How does a protein get a grip on a patch made mostly of leucine, isoleucine and methionine? Such side chains offer greasy surface to bury but little sense of direction, so a binder has to match their shape and reckon with the polar groups nearby. That is the problem posed by our target, an Enterococcus protein containing an M protein trans-acting positive regulator (MGA) helix-turn-helix domain.

Here is the target: MKGGEKRFLLFKNLKKMTKEPSILEKSSERQIKLALILGMSDSDCDTLAQQLNITKKTLLSDVVFFNHTYSPIAINIDQYQITSLNIPSDQNLEDLIKQILNHSTNIQILKHIFIE

And here is our starting binder, a 125-residue nanobody: QVQLQESGGGLVQAGGSLRLSCAASGRTSSIFLTGWYRQAPGKEREFVATILIVGITYYADSVKGRFTISRDNAKNTVYLQMNSLKPEDTAVYYCAAARLRFRLNIDRPGEMDYWGQGTQVTVSS

Modelled complex:
Amino acid sequence: MKGGEKRFLLFKNLKKMTKEPSILEKSSERQIKLALILGMSDSDCDTLAQQLNITKKTLLSDVVFFNHTYSPIAINIDQYQITSLNIPSDQNLEDLIKQILNHSTNIQILKHIFIE
Amino acid sequence: QVQLQESGGGLVQAGGSLRLSCAASGRTSSIFLTGWYRQAPGKEREFVATILIVGITYYADSVKGRFTISRDNAKNTVYLQMNSLKPEDTAVYYCAAARLRFRLNIDRPGEMDYWGQGTQVTVSS
């Protein structure tokens, strides 16, 4: 039996789950936006907080979570609040986005269904 | 294969408004950002505005506060609302789009993957 048929059955179950209109959590959306903004160019904390419509306190909490979760990919904030994204040479921005989506509530919902 | 089609250009008096539309068709799921560039006679093509798939926007300094870029995901259409138009806004406006890349430089037109044919905007004094 080919692996494609087993993956097709899994995707059928995934399709049932997508009936729920909002699968992506707000925090995962912010992590994706943060990755995409910094993927284009360096920024600073004030600009990022404004673009994301959040407080600087929330931004710093998001950065701490990001660096813990996606190590060795990291967001650096220097002494002047200049903020940059460092991606190791063996990864790229698409790999980061995949990791964020894999960590999202969408993935946790999928794991719950298949584990049971 | 992504096709971009601009519309909404024309002749307008200084201080007036226009709304440009950019309809995308084909394999649009690969598009990371869509934006506008413009080229005045005798000048290089320059960045005007762009919108990312997640809604983040960027503007050239010369148009900030006057132009607004937006997207209608259902229609695969990006709009450029141009208010308080000036004669120096006269140009051919091009819709352009790019796929996801690390350190994509929107100030460099050569980094765009797809281009429309352009639409003329003329602002009379």

Numbering runs sequentially along each chain, without an antibody scheme. Every structure and binding effect here is computed, not measured.

At the start, the binder's Phe32 in CDR1 and Leu52, Val54, Ile56 and Tyr58 in CDR2 together cover target Leu36, Ile37 and Met40. CDR3 also meets Met40 and reaches target Gly39, Asp42, Ile87 and Leu93. Each round alters the current lead, our best design so far, and is judged against it.

## Round 1: Position 102

We begin with Phe102 to Trp in CDR3, a large predicted improvement on the starting design. Phenylalanine lies against target Gly39, Ile87 and Leu93. Tryptophan keeps the first two and trades Leu93 for Leu85, on a target strand. Glycine has no side chain to get in the way, so the broader ring plausibly spans this surface better. This becomes the current lead.

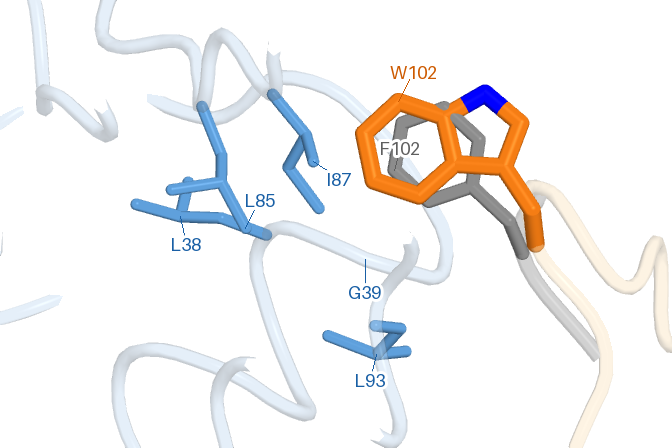
Phe102 (gray) to Trp (orange) among target Gly39, Leu85, Ile87 and Leu93 (blue), with the old binder laid onto the new pose. Here and below, any dashes link polar atoms that lie close in one sampled model; the text goes by what most predictions agree on, which may be fewer bonds.

## Round 2: Positions 31, 58 and 102

Swapped into the current lead, Ile31 to Val, Tyr58 to Phe and Trp102 to Phe severely impair predicted binding. In the lead, Ile31 has no lasting contact, Tyr58 rests on target Met40, and Trp102 reaches target Leu85. The variant cannot be placed reliably, so its contacts are unknown. Undoing the tryptophan is a likely contributor, though the other changes may matter too. We keep the lead.

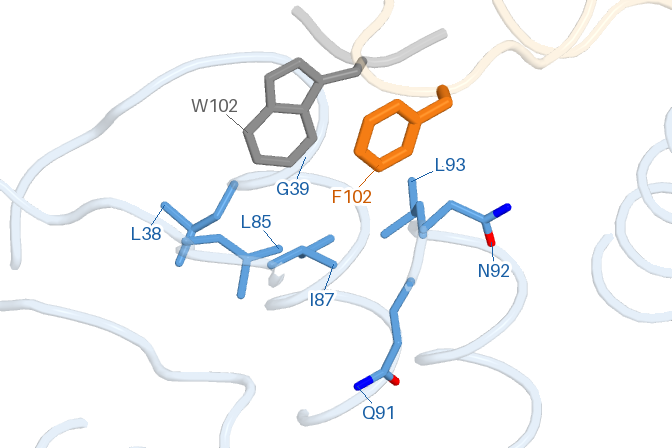
Trp102 to Phe, with target Gly39, Leu85, Ile87 and Leu93.

## Round 3: Position 32

In the model, Phe32 to Trp leaves the binder about as sticky as before. Both rings touch target Leu36, but tryptophan gives up Met40 for the target's Phe11 and Leu14. That looks like an even exchange of hydrophobic surface, and Phe32 stays for this round.

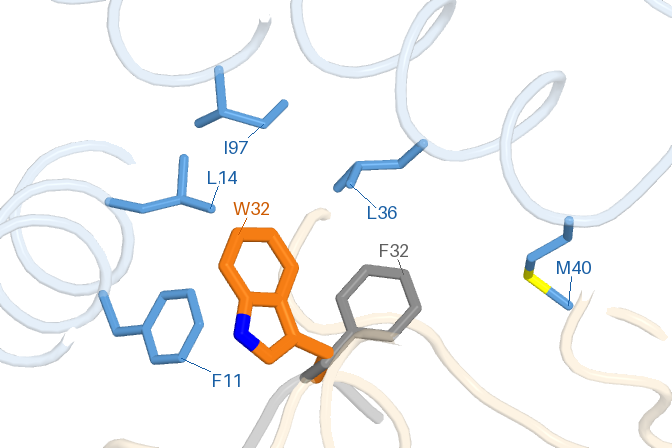
Phe32 to Trp, with target Phe11, Leu14, Leu36 and Met40.

## Round 4: Positions 54 and 103

With Val54 to Leu and Arg103 to Ser, affinity is expected to fall steeply. Val54 sits against target Met17, Lys33 and Leu36. Arg103, in CDR3, hydrogen-bonds to the backbone of target Leu38 and Gly39, leans on Ser41 and forms a salt bridge with Asp42. No trustworthy pose emerges for the variant. Serine cannot make that salt bridge, and leucine may crowd its neighbours, but we cannot separate the two. Neither is kept.

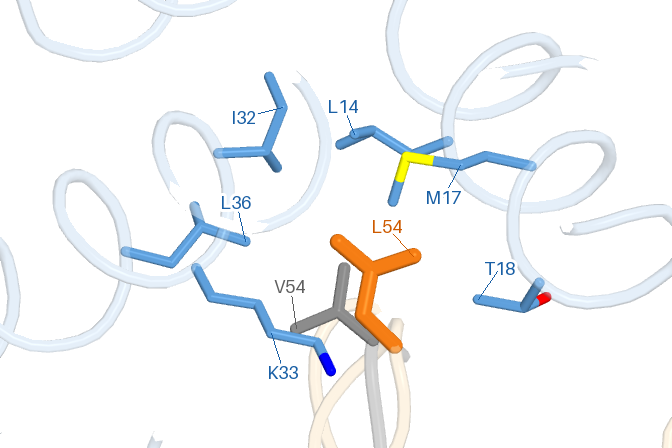
Val54 to Leu near target Met17, Lys33 and Leu36, with the variant laid onto the earlier pose.

## Round 5: Positions 53 and 100

Think of Ile53 to Tyr with Leu100 to Ala as a major downgrade to predicted binding. In CDR2, tyrosine keeps isoleucine's contacts with target Leu14 and Lys15 and adds Phe11. Binder Phe32 also reaches Phe11, and the backbones of binder Ser29 and Ile31 gain hydrogen bonds to Lys15. In CDR3, however, alanine loses leucine's hold on target Phe11 and Leu93. Perhaps that loss outweighs all the additions. The lead stands.

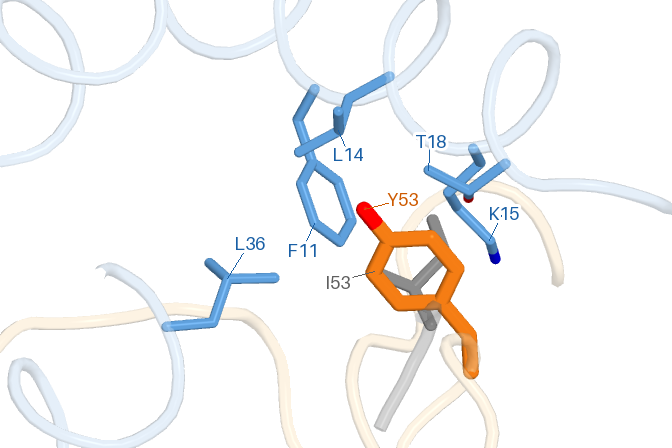
Ile53 to Tyr, with target Phe11, Leu14 and Lys15.

## Round 6: Positions 32 and 104

For Phe32 to Leu with Leu104 to Ile, the computed verdict is affinity-enhancing. Leu32 holds target Leu36 but lets go of Met40, which the binder's Leu33 now picks up. Position 104 in CDR3 only grazes Met40 either way. A better fit of CDR1 is a reasonable guess, although neither change is tested alone. Both enter the current lead.

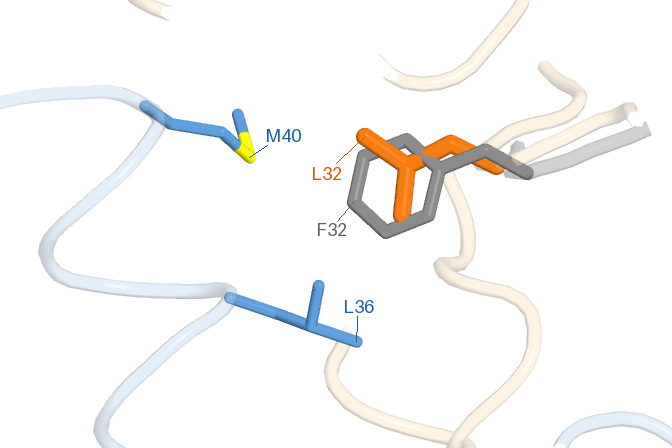
Phe32 to Leu, with target Leu36 and Met40.

## Round 7: Positions 104, 106 and 107

Next come Ile104 back to Leu, Ile106 to Tyr and Asp107 to Arg, together a predicted improvement on the current lead. Positions 104 and 106 just brush target Met40 before and after, 107 makes no stable contact, and binder Leu33 loses its contact with Met40. The contacts don't explain this gain. All three CDR3 changes carry forward.

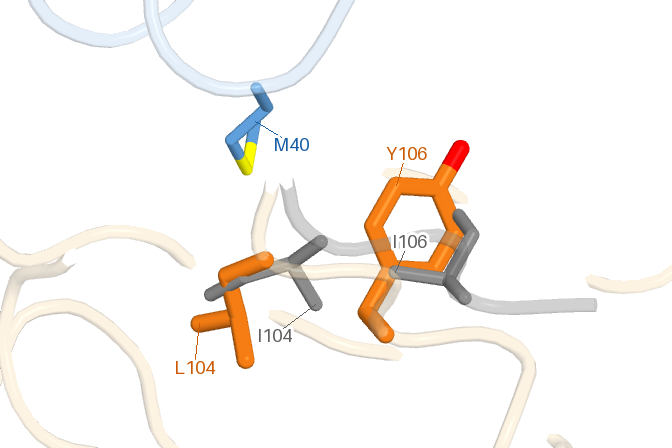
Ile104 to Leu and Ile106 to Tyr, with target Met40.

## Round 8: Positions 32, 102 and 107

Put into the current lead, Leu32 to Phe, Trp102 to Phe and Arg107 to Asn sharply weaken modelled binding. In this lead Leu32 touches both target Leu36 and Met40, as does its replacement, while 107 stays out of steady contact. The visible difference is at 102, which trades target Leu85 for Leu93. That reverses the first round's shift and probably accounts for part of the loss. We discard the variant.

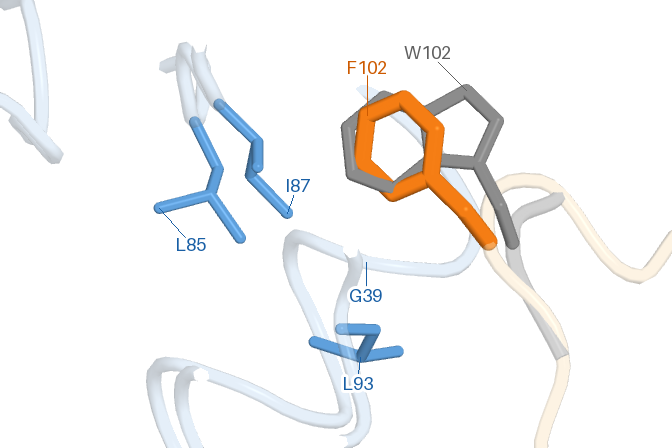
Trp102 to Phe beside target Gly39, Leu85, Ile87 and Leu93.

## Round 9: Positions 102 and 106

Trp102 to Phe with Tyr106 to Phe makes the binder less sticky in the prediction. Phe106 settles onto target Met40, which tyrosine only skims. Phe102 retains target Gly39 and Ile87 but misses Leu85. The closer contact at 106 apparently cannot make up for the smaller ring at 102, and the lead is unchanged.

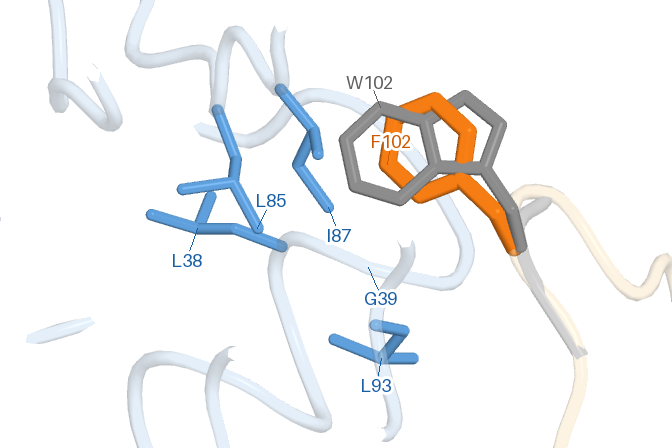
Trp102 to Phe near target Gly39, Leu85 and Ile87, with the old binder laid onto the new pose.

## Round 10: Positions 52 and 101

Given Leu52 to Ile and Arg101 to Ala, we can expect affinity to decrease. Either isomer at 52 contacts target Met40. In CDR3, Arg101 grazes target Leu93, and alanine grazes both that and Gly39. Meanwhile binder Ile56 loses target Gln51. Branching nearer the backbone at 52 might nudge CDR2, though removing the arginine could also matter. Both changes are dropped.

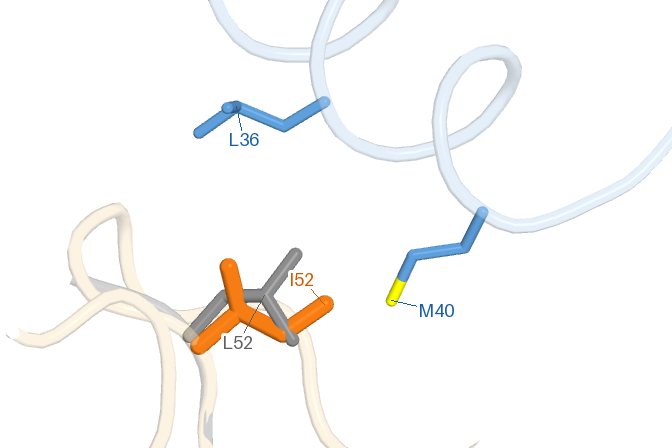
Leu52 to Ile, with target Leu36 and Met40.

## Round 11: Positions 32, 102 and 111

Leu32 to Phe, Trp102 to Phe and Glu111 to Ala amount to a large downgrade in computed binding. Phe32 keeps target Leu36 but loses Met40, which binder Tyr106 now engages. Phe102 again exchanges target Leu85 for Leu93, and 111 in CDR3 has no regular partner in either form. Poorer packing at 32 and 102 is the likeliest reading. We stay with the lead.

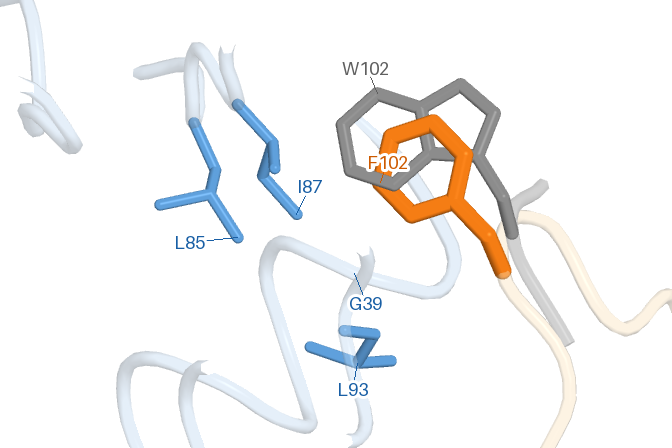
Trp102 to Phe among target Gly39, Leu85, Ile87 and Leu93.

## Round 12: Position 112

Met112 to Leu is predicted to be essentially affinity-neutral. Neither side chain at this CDR3 position makes lasting contact with the target, so swapping one hydrophobic residue for another presumably leaves the interface alone. Methionine stays.

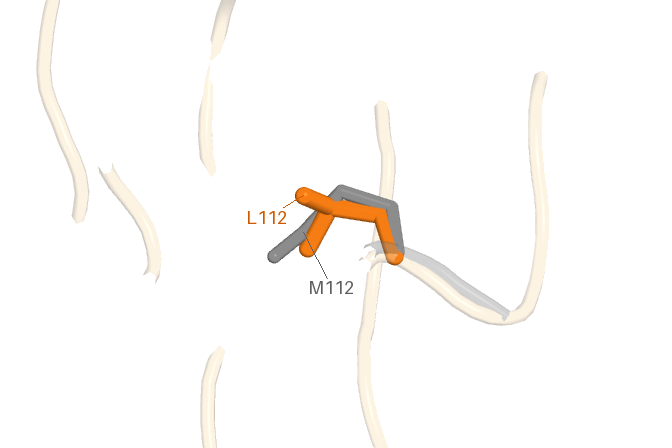
Met112 to Leu, with the old binder laid onto the new pose and no target residue close enough to draw.

## Round 13: Positions 32, 102 and 112

Now take Leu32 to Phe, Trp102 to Phe and Met112 to Leu: a large predicted regression. Position 32 keeps target Leu36 and Met40, 102 loses target Leu85, and 112 remains uninvolved. Binder Ile53, Val54 and Tyr106 gain contacts with target Leu14, Met17 and Met40, respectively, without rescuing the design. Since the change at 112 is neutral alone, suspicion falls on the two phenylalanines. Nothing carries forward.

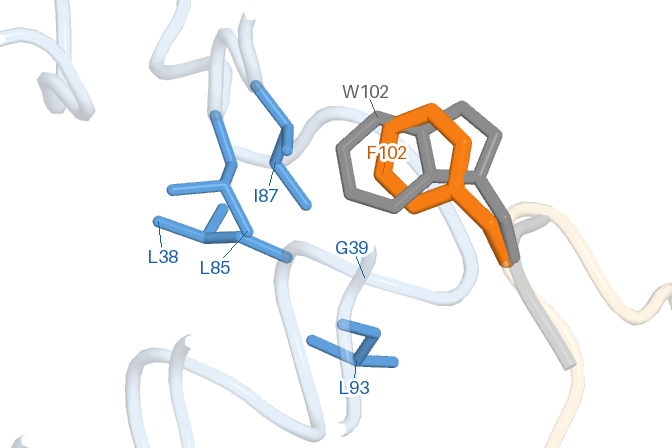
Trp102 to Phe beside target Gly39, Leu85 and Ile87, with the old binder laid onto the new pose.

## Round 14: Positions 58 and 100

Introducing Tyr58 to Gly and Leu100 to Tyr greatly impairs predicted binding. In the current lead, Tyr58 covers target Met40 and hydrogen-bonds to Gln51, while Leu100 lies against target Leu93 and Glu94. The variant finds no convincing placement. Glycine removes both ring and hydroxyl, and tyrosine may be too bulky at 100, so either could be responsible. The lead holds.

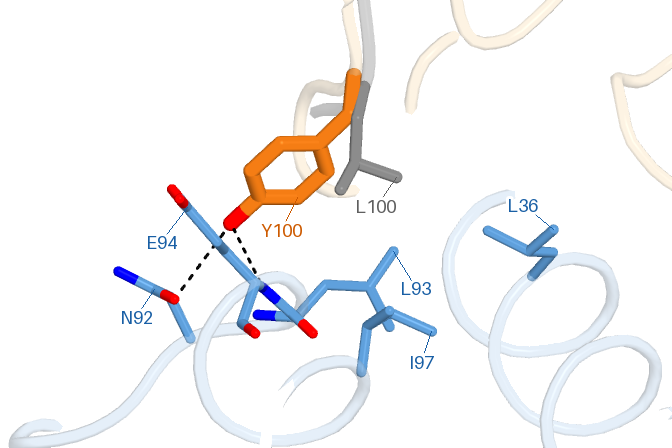
Leu100 to Tyr, with target Leu36, Leu93, Glu94 and Ile97.

## Round 15: Positions 31, 32 and 102

Ile31 to Thr, Leu32 to Phe and Trp102 to Phe render the modelled binder far less sticky. Position 31 has no steady partner either way, and 32 keeps target Leu36 and Met40. Binder Tyr106 gains Met40, but Phe102 falls short of target Leu85 and binder Ile56 loses target Gln51. The paired phenylalanines are again the probable cause, and we keep the lead.

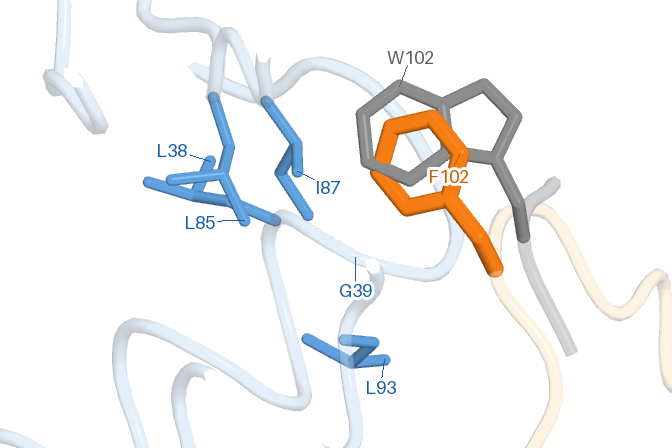
Trp102 to Phe, with target Leu38, Gly39, Leu85, Ile87 and Leu93.

## What this target asks of a binder

The best design is the lead from round 7, predicted to bind far better than the start. It carries Phe32 to Leu, Phe102 to Trp, Ile106 to Tyr and Asp107 to Arg.

Its sequence is: QVQLQESGGGLVQAGGSLRLSCAASGRTSSILLTGWYRQAPGKEREFVATILIVGITYYADSVKGRFTISRDNAKNTVYLQMNSLKPEDTAVYYCAAARLRWRLNYRRPGEMDYWGQGTQVTVSS

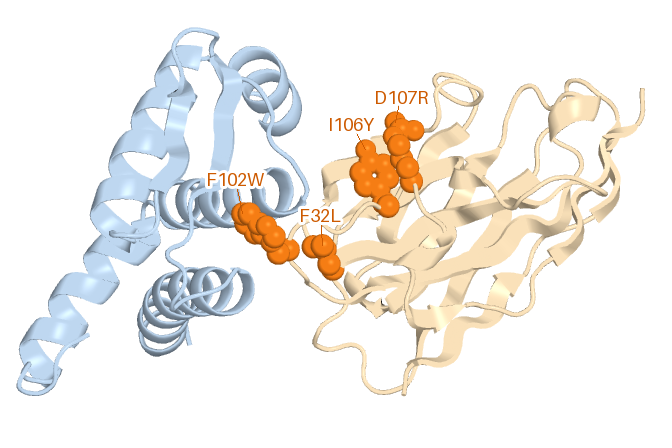
The whole final complex, with the target pale blue, the binder pale orange and the side chains that differ from the start as orange spheres.

Most clearly, the predictions favor tryptophan at binder position 102, spanning target Gly39, Leu85 and Ile87. Beside it, Arg103 supplies backbone hydrogen bonds and a positive charge for target Asp42, and Leu100 offers a medium-sized aliphatic chain to target Leu93. The binder's Leu32, Leu52, Val54 and Ile56 cover the target helix from Lys33 to Met40 with hydrocarbon, while Tyr58 pairs ring packing with a hydrogen bond to target Gln51. Apart from 102, these preferences rest on contacts and grouped changes. Leucine looks preferable at 32, though size alone is an unlikely reason, since tryptophan and phenylalanine fare alike there. Tyr106 and Arg107 belong to a favorable set whose benefit remains unexplained.

The predictions argue against phenylalanine at 102, especially alongside phenylalanine at 32, and against combinations that strip the side chains at 58, 100 or 103. They favor preserving this hydrophobic core and its polar anchors over collecting extra contacts around the edge.